One arginine gives this site its character: a long, positively charged side chain on a strand that continues through threonine, leucine, valine and isoleucine. A binder had to accommodate that charge while also covering the nonpolar stretch beside it. The strand belongs to the target, a metallophosphoesterase from Pseudomonas, one of a family of metal-dependent enzymes that cleave phosphate esters.

Target sequence: MRLLVMSDLHVEFQPIELPDPALYDVAILAGDINIKGRSSSWACDHFSKETLLVAGNHEFYKSSWNKTLNQLNNPQAAHVQFLEQRTLVIDGVRFLGCTGWADFEGTGNAPLAMLEARALMNDYKVIRVEPQYRKLVPHQTRKVAQESRMWLHRELAQPFEGKTIVVTHFRNRPASTLS

The binder was a nanobody, a single antibody domain that makes contact mainly through three loops, CDR1, CDR2 and CDR3. Its residues are numbered sequentially along the chain.

Starting binder sequence: QVQLVESGGGPVEAGGSLRLSCAASGRTSSIDAMAWFRQAPGKEREFLSVLNAYNGRTSIADSVKGRFTMSRDPAKITVYLQMNGLKPEDTAVYYCAASRPYVVSPREIGKYINDWGQGTQVTVSS

Backbone model:
Amino acid sequence: MRLLVMSDLHVEFQPIELPDPALYDVAILAGDINIKGRSSSWACDHFSKETLLVAGNHEFYKSSWNKTLNQLNNPQAAHVQFLEQRTLVIDGVRFLGCTGWADFEGTGNAPLAMLEARALMNDYKVIRVEPQYRKLVPHQTRKVAQESRMWLHRELAQPFEGKTIVVTHFRNRPASTLS
Amino acid sequence: QVQLVESGGGPVEAGGSLRLSCAASGRTSSIDAMAWFRQAPGKEREFLSVLNAYNGRTSIADSVKGRFTMSRDPAKITVYLQMNGLKPEDTAVYYCAASRPYVVSPREIGKYINDWGQGTQVTVSS
Repeated sequence: MRLLVMSDLHVEFQPIELPDPALYDVAILAGDINIKGRSSSWACDHFSKETLLVAGNHEFYKSSWNKTLNQLNNPQAAHVQFLEQRTLVIDGVRFLGCTGWADFEGTGNAPLAMLEARALMNDYKVIRVEPQYRKLVPHQTRKVAQESRMWLHRELAQPFEGKTIVVTHFRNRPASTLS
Repeated sequence: QVQLVESGGGPVEAGGSLRLSCAASGRTSSIDAMAWFRQAPGKEREFLSVLNAYNGRTSIADSVKGRFTMSRDPAKITVYLQMNGLKPEDTAVYYCAASRPYVVSPREIGKYINDWGQGTQVTVSS
């Protein structure tokens, strides 16, 4: 199986030239493709092969958390699949996908890291959460990261005859084969 | 464990219609796909349709395309198989199935079925 792996395209700023579809079997779009749900419609318009989409932080910009997820979960074409804590199989290969986010455990002081993130990161300035449309806070993304980590652990613990590929946006690891 | 209960089978005249239902219970959060299969006497189990539990999209086998349609209820725990233009060749036991994971290729889905219903008989008379 030949994979086209792309991320951080930001096509709302500048169009890109795509590889010949004959060169790959499955496309993986590992987040920060467009803003809002436009990553899904852009994928539907530009890819004819099976296409797996994972959201990055940029997909939530100029929209709400809830609205963006709803739009991405409802692609206009059947060959585009949005993965958020979701598993699927293509030709005997198991794909696991989630955005990931940050759990703030890398510094040894999660409360301080979260305070700094709230002050400095654009994610916590421009992303809104329903119903009150308040700004996203680091605690909320930390909770999502912890849930995704637990989900991924459970899925990987299940035996599978074939290769497993994990697709995430955070940790700059758009796709991987686990062994 | 997921339990699947089919209903809506029975005798029907050729050219007629039936709607099969499959109600899922138990650990339904573990269902990534629901599918319909059938098995005619002396034949192997045949794939008919699959529904992706995440987005509700369906795929129909070419042998029944245009005659059979799969759908689900708003509560997403019951799926349906609408069968139109029934022929004697459609006589079979019809099975509901559930899997985790969703499998893109229909020819492979049978390998990944976790739970089968008991089946419902459809008998099409000429």

The arginine is the target's Arg86, and the strand runs on through Thr87, Leu88, Val89 and Ile90. In the starting model, the binder's CDR3 lay along this strand, with Tyr102 and Val104 both forming backbone-to-backbone hydrogen bonds with Val89. At one edge, the binder's Arg100 made a salt bridge with the target's Glu155. At another, Tyr54 and Arg57 in CDR2 reached Arg86 and the loop at Pro75 to Ala78. Structures and binding outcomes alike came from computation, not from measurement.

## Candidate 1: Asn52Phe + Tyr54Ile

Bearing the Asn52Phe + Tyr54Ile substitutions, both in CDR2, the binder was predicted to bind the target less strongly, so the baseline stayed as it was. Residue 52 made only slight contact with the target's Gln81 before and after. Tyr54 had packed against Arg86, whereas Ile54 merely grazed Asn73. The binder's Asn55 gained a hydrogen bond to the backbone of Asn73, and Val104 gained packing on Leu88. The lost contact with Arg86 may have contributed, but the two substitutions were not separated.

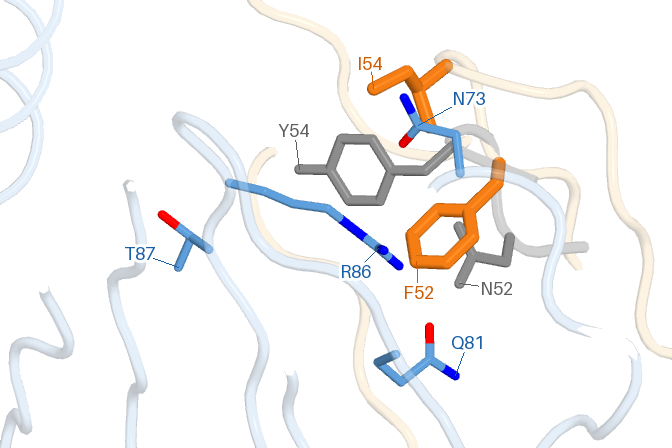
Close-up of Asn52Phe + Tyr54Ile, with the old side chains gray, the new ones orange and the target's Asn73, Gln81, Arg86 and Thr87 blue. Dashes in these pictures mark polar contacts in a single prediction; the text goes by what most predictions agree on, which may be fewer bonds.

## Candidate 2: Arg100Val

It was through Arg100Val, in CDR3, that the binder was modified, and its predicted affinity for the target fell steeply. The baseline was kept. Arg100 had formed a salt bridge with the target's Glu155. With Val100, the modelling gave no reliable placement at the site, so no new contacts can be read. Valine carries no charge to pair with Glu155, which probably explains at least part of the loss.

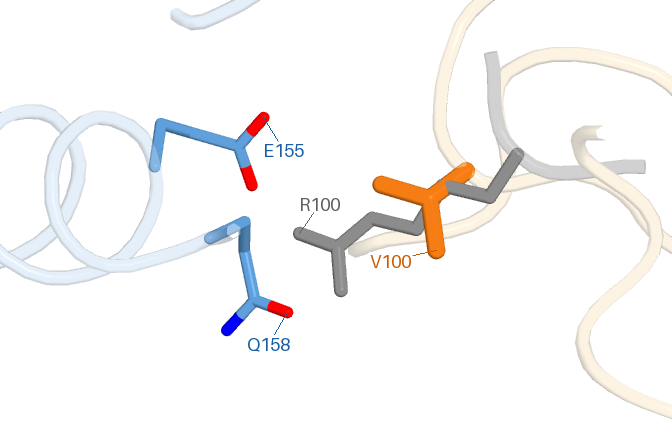
Close-up of Arg100Val beside the target's Glu155 and Gln158.

## Candidate 3: Asp32Gln

Computationally, the binder carrying Asp32Gln bound favorably compared with the baseline, and the substitution was carried forward. In CDR1, Asp32 had only brushed the target's Thr87. The side chain of Gln32 formed hydrogen bonds to the backbone of Gln85 and Thr87 and packed against Arg86. Elsewhere, the binder's Glu108 lost its contacts with Asp91 and Gly92. Glutamine is longer than aspartate and uncharged, which likely helped it make these new contacts.

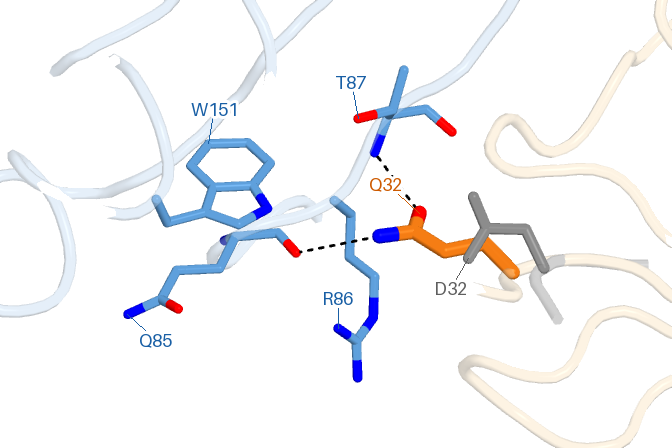
Close-up of Asp32Gln with the target's Gln85, Arg86, Thr87 and Trp151.

## Candidate 4: Tyr54Ala

Bearing the Tyr54Ala substitution, the binder was predicted to bind the target more strongly, and Ala54 joined Gln32 in the baseline. In CDR2, Tyr54 had hydrogen-bonded to Asn73 and to the backbone of Phe82 and Glu84, and had packed on Asn73, Phe82 and Arg86. Ala54 kept only the packing on Arg86. Nearby, the binder's Arg57 shifted its packing from Pro75 to Ala78. The contacts do not explain this gain: the smaller side chain touched less of the target, yet the prediction improved.

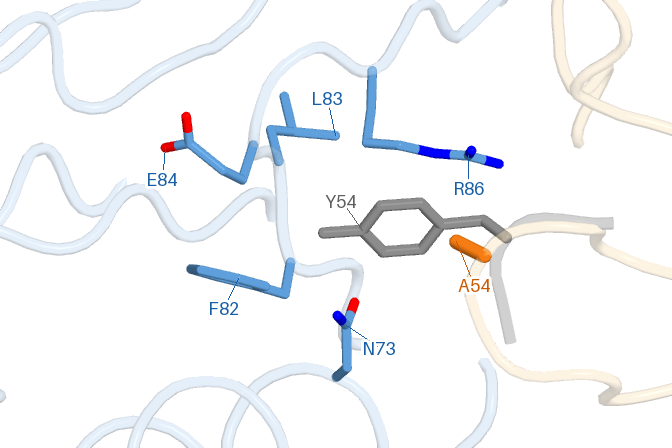
Close-up of Tyr54Ala with the target's Asn73, Phe82, Leu83, Glu84 and Arg86.

## Candidate 5: Tyr102Trp

It was through Tyr102Trp, in CDR3, that the binder was modified, and its predicted affinity for the target fell. The baseline did not change. Like Tyr102, Trp102 packed on the target's Leu88 and kept its backbone hydrogen bonds with Thr87 and Val89. The differences lay elsewhere: the binder's Arg57 lost its packing on Ala78, and its Arg27 came close to the target's Arg154. Two positive charges repel, so that approach may have been part of the cost.

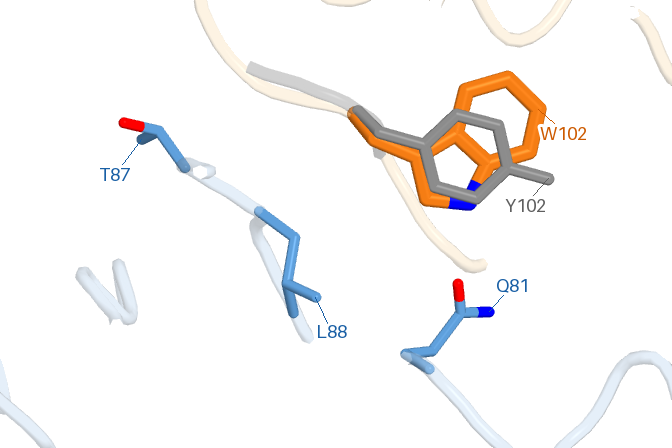
Close-up of Tyr102Trp with the target's Gln81, Thr87 and Leu88.

## Candidate 6: Gln32Pro

Computationally, the binder carrying Gln32Pro bound far less favorably than the baseline, which was retained. Gln32 had hydrogen-bonded to the backbone of Gln85 and Thr87 while packing on Arg86 and Thr87. For Pro32, the model offered no dependable view of the interface. Proline's side chain cannot form hydrogen bonds, so it could not have replaced those made by glutamine, a likely contributor to the drop.

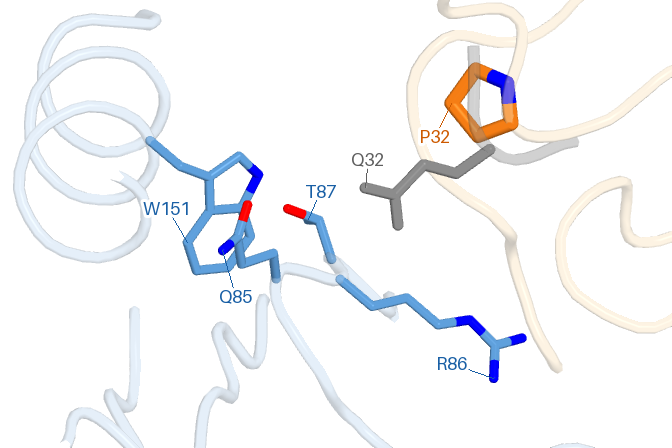
Close-up of Gln32Pro with the target's Gln85, Arg86, Thr87 and Trp151.

## Candidate 7: Gln32Asp + Val103Leu

Bearing the Gln32Asp + Val103Leu substitutions, the binder was predicted to bind the target much less strongly, and the baseline stood. The first returned CDR1 to its starting residue, now alongside Ala54. The second enlarged a CDR3 side chain that had packed on the target's Val89. Neither new residue could be placed with confidence. Losing glutamine's hydrogen bonds may have mattered, but this pair alone could not show which substitution did the damage.

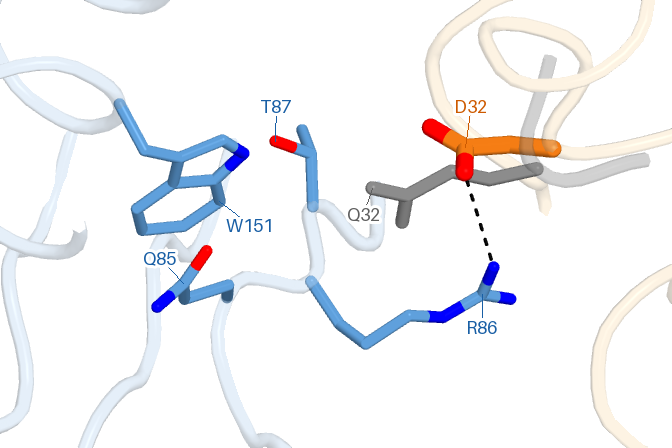
Close-up of Gln32Asp with the target's Gln85, Arg86, Thr87 and Trp151.

## Candidate 8: Asn52His + Arg57Val

It was through Asn52His + Arg57Val, both in CDR2, that the binder was modified, and its predicted affinity for the target fell sharply. The baseline remained in place. Asn52 had hydrogen-bonded to the target's Gln81 and Arg86, while His52 only packed on Arg86. Arg57 had hydrogen-bonded to the backbone of Pro75 and packed on Ala78, while Val57 held no lasting contact. Valine's nonpolar side chain cannot hydrogen-bond, a probable part of the loss, though the two effects remained entangled.

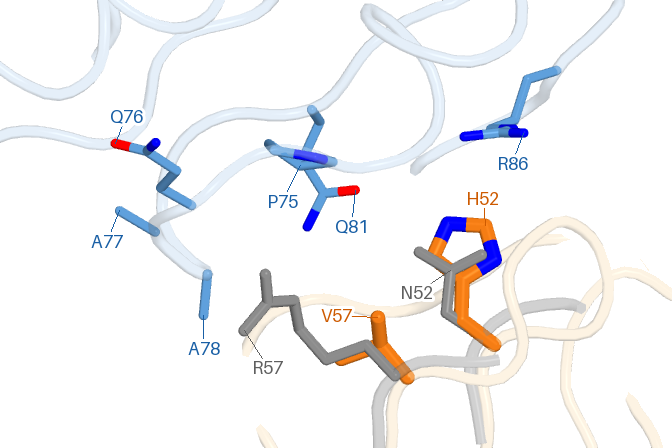
Close-up of Asn52His + Arg57Val with the target's Pro75, Gln76, Ala77, Ala78, Gln81 and Arg86.

## Candidate 9: Arg100Lys

Computationally, the binder carrying Arg100Lys bound unfavorably compared with the baseline, so Arg100 was kept. Arg100 had paired with the target's Glu155 and packed on Gln158. Lys100 showed no salt bridge and touched Gln158 only lightly. In CDR1, Gln32 also lost its hydrogen bond to the backbone of Gln85. Lysine has the same positive charge as arginine, so charge alone was apparently not enough here.

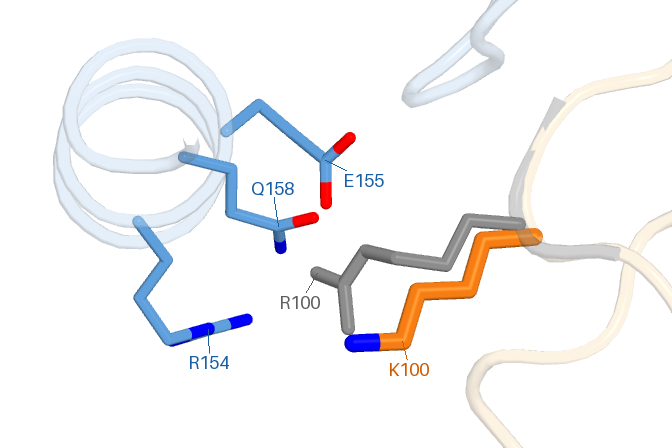
Close-up of Arg100Lys with the target's Arg154, Glu155 and Gln158.

## Candidate 10: Asn52Leu

Bearing the Asn52Leu substitution, the binder was predicted to bind the target less strongly, and the baseline was left alone. In CDR2, Asn52 had hydrogen-bonded to the target's Gln81 and Arg86. Leu52 just skimmed Gln81, although the binder's Tyr102 began to pack on that same residue. Leucine's side chain is nonpolar and cannot replace the hydrogen bonds, which probably accounts for some of the decline.

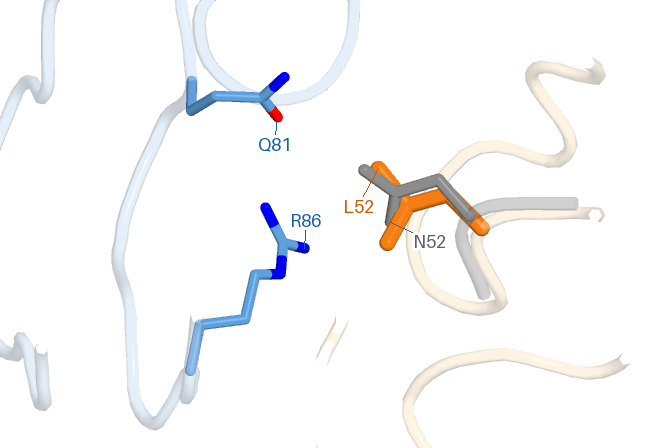
Close-up of Asn52Leu with the target's Gln81 and Arg86.

## Candidate 11: Tyr102His + Val104Tyr

It was through Tyr102His + Val104Tyr, both in CDR3, that the binder was modified, and its predicted affinity for the target dropped severely. The baseline carried on unchanged. Tyr102 had packed on Leu88, and Val104 on Glu50 and Ile90, while their backbones hydrogen-bonded with the strand. The new arrangement could not be modelled confidently. Tyrosine is much larger than valine and may have fitted poorly at position 104, but the pair left each substitution's share unknown.

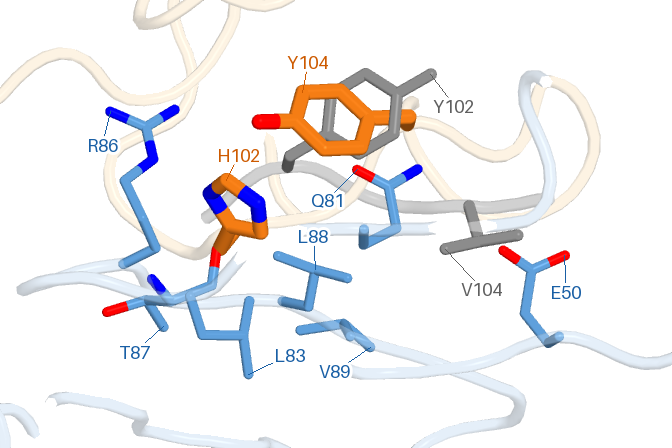
Close-up of Tyr102His + Val104Tyr, laid onto the earlier design's pose, with the target's Glu50, Gln81, Leu83, Arg86, Thr87, Leu88 and Val89.

## Candidate 12: Asn52Gln

Computationally, the binder carrying Asn52Gln bound about as well as the baseline, and Asn52 was retained. Gln52 kept the hydrogen bond to the target's Arg86 but lost the one to Gln81. Elsewhere, the binder's Arg57 lost its packing on Ala78, and Tyr102 its packing on Leu88. Glutamine has the same polar amide group as asparagine, which may be why the prediction held despite these changes.

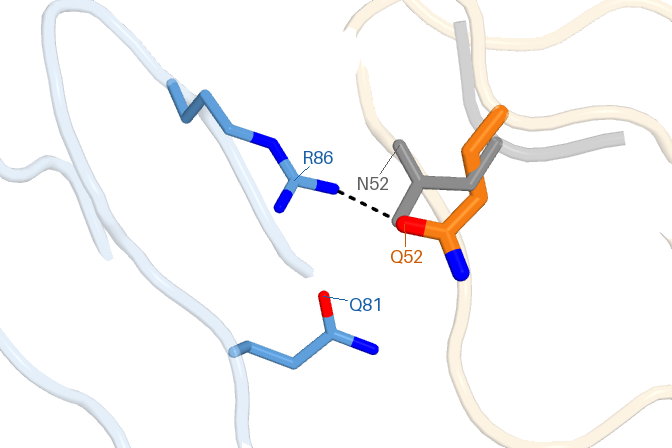
Close-up of Asn52Gln with the target's Gln81 and Arg86.

## Candidate 13: Tyr102Leu

Bearing the Tyr102Leu substitution, the binder was predicted to bind the target with much the same strength, and Tyr102 stayed in the baseline. Leu102 preserved the packing on the target's Leu88 and the backbone hydrogen bonds with Thr87 and Val89. The binder's Val104 also began to pack on Leu88. Leucine is nonpolar, like the residue it faced, so an aromatic ring was seemingly not essential at this point.

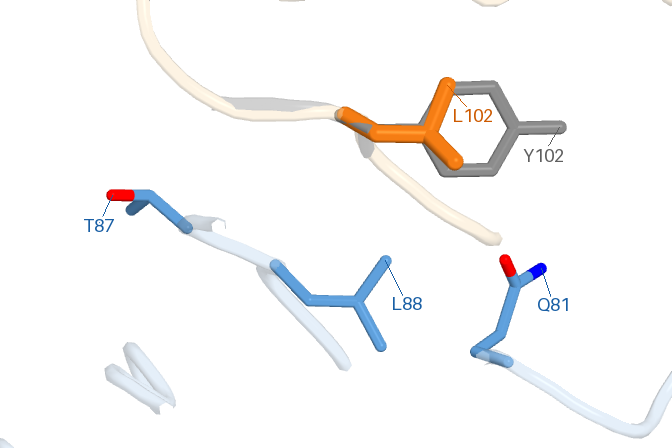
Close-up of Tyr102Leu with the target's Gln81, Thr87 and Leu88.

## Candidate 14: Arg100Phe + Val103Ile

It was through Arg100Phe + Val103Ile, both in CDR3, that the binder was modified, and its predicted affinity for the target fell by a wide margin. The baseline was not replaced. Phe100 still packed on the target's Gln158 but lost the salt bridge with Glu155. Ile103 packed on Val89, as Val103 had. In CDR1, Gln32 lost its hydrogen bond to the backbone of Gln85. Phenylalanine's lack of charge probably hurt, although the contribution of Val103Ile was not isolated.

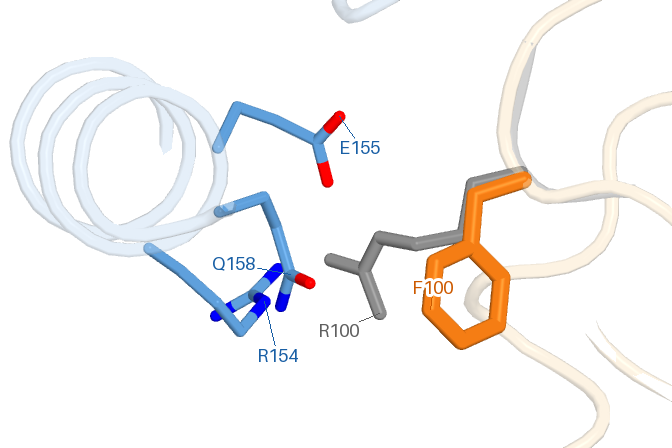
Close-up of Arg100Phe with the target's Arg154, Glu155 and Gln158.

## Candidate 15: Tyr102Arg + Tyr112Ile

Computationally, the binder carrying Tyr102Arg + Tyr112Ile bound much less favorably than the baseline, which was kept. Both positions lie in CDR3. Tyr102 had packed on the target's Leu88, and Tyr112 on Val89 and Phe160. Neither replacement settled into a trustworthy modelled position. Placing arginine's charge against nonpolar Leu88 may have been unfavorable, but the loss cannot be divided between the two substitutions.

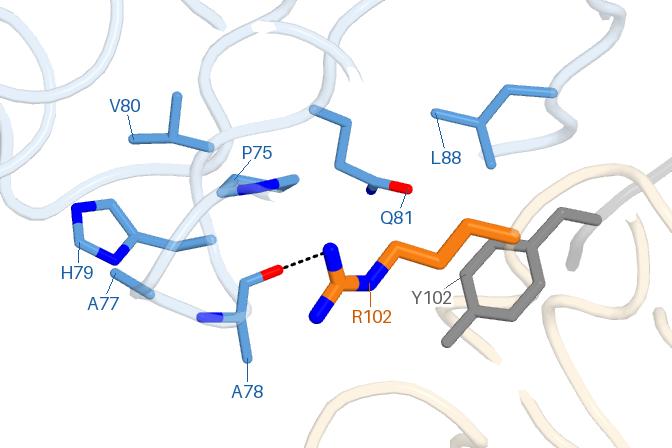
Close-up of Tyr102Arg with the target's Pro75, Ala77, Ala78, His79, Val80, Gln81 and Leu88.

## Candidate 16: Gln32Asp

Bearing the Gln32Asp substitution alone, the binder was predicted to bind the target far less strongly, and Gln32 was kept. Asp32 barely met Thr87, and glutamine's hydrogen bonds to the backbone of Gln85 and Thr87 were gone. Tyr102 also lost its backbone hydrogen bond with Thr87. The binder's Glu108 gained contacts with Asp91 and Gly92, without rescuing the prediction. Aspartate's shorter side chain probably could not make glutamine's contacts. This single substitution was enough for a large loss, which clarified candidate 7 while leaving the effect of Val103Leu unknown.

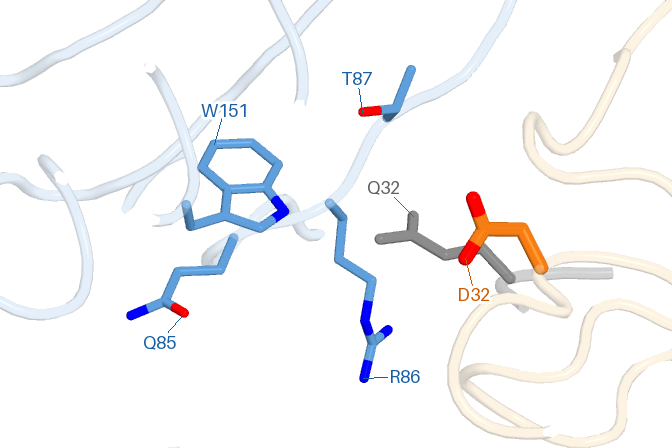
Close-up of Gln32Asp with the target's Gln85, Arg86, Thr87 and Trp151.

## Candidate 17: Pro101Ala + Ser105Arg

It was through Pro101Ala + Ser105Arg, both in CDR3, that the binder was modified, and its predicted affinity for the target rose. Both substitutions entered the baseline. Pro101 had packed on the target's Thr87 and Val89, while Ala101 kept only Thr87. Ser105 had made no steady contact, while Arg105 formed a salt bridge with Asp91. That pairing of opposite charges plausibly helped, but the two substitutions were never tested apart.

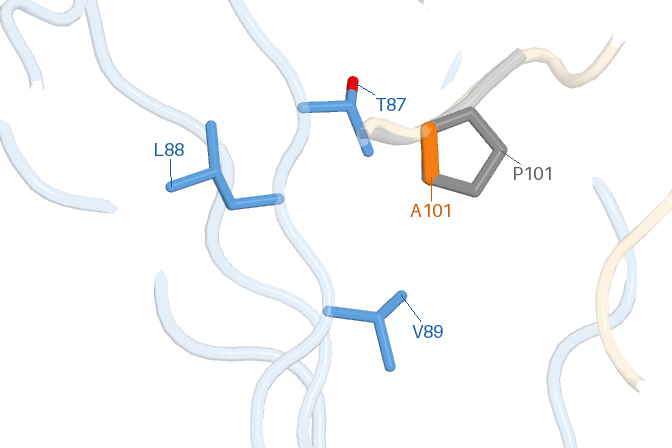
Close-up of Pro101Ala with the target's Thr87, Leu88 and Val89.

## The overall best

The best design overall was this baseline, carrying Asp32Gln, Tyr54Ala, Pro101Ala and Ser105Arg. It was predicted to bind far more strongly than the starting binder, through an interface modelled with confidence.

Final binder sequence: QVQLVESGGGPVEAGGSLRLSCAASGRTSSIQAMAWFRQAPGKEREFLSVLNAANGRTSIADSVKGRFTMSRDPAKITVYLQMNGLKPEDTAVYYCAASRAYVVRPREIGKYINDWGQGTQVTVSS

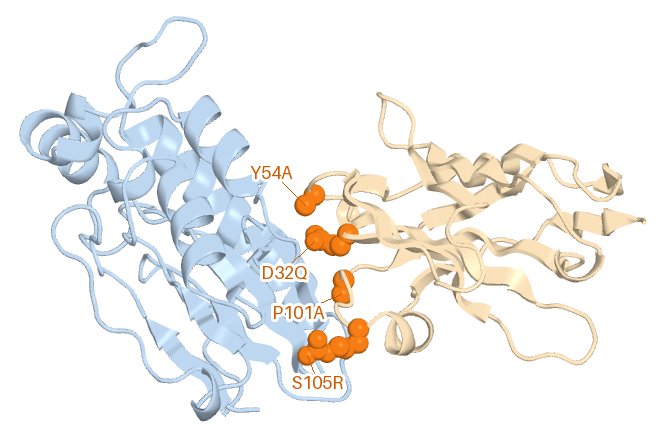
The whole final complex, with the target pale blue, the binder pale orange and the side chains that differ from the start shown as orange spheres.

## What this target wants from a binder

The predictions favored arginine at position 100, facing Glu155: lysine did worse, and both valine and a pair containing phenylalanine did much worse. At position 32, they favored a neutral side chain able to hydrogen-bond to the strand's backbone beside Arg86. Glutamine suited that role; aspartate and proline did not.

Position 52 favored a polar amide, with asparagine and glutamine about equal and leucine worse. Position 54 favored small alanine over tyrosine, for reasons the contacts left open. At position 102, facing Leu88, tyrosine and leucine were predicted to perform alike and tryptophan worse; histidine and arginine appeared only in pairs that fared badly.

Some lessons remain tentative. Arg57, Val104 and Tyr112 looked useful in the models, but each was changed only alongside another residue. Arg105 offered a sensible partner for Asp91, though its benefit was not separated from that of Ala101. Overall, the predictions favored matching charge at the edges, keeping the strand's backbone hydrogen-bonded, and avoiding substitutions that give up those polar contacts.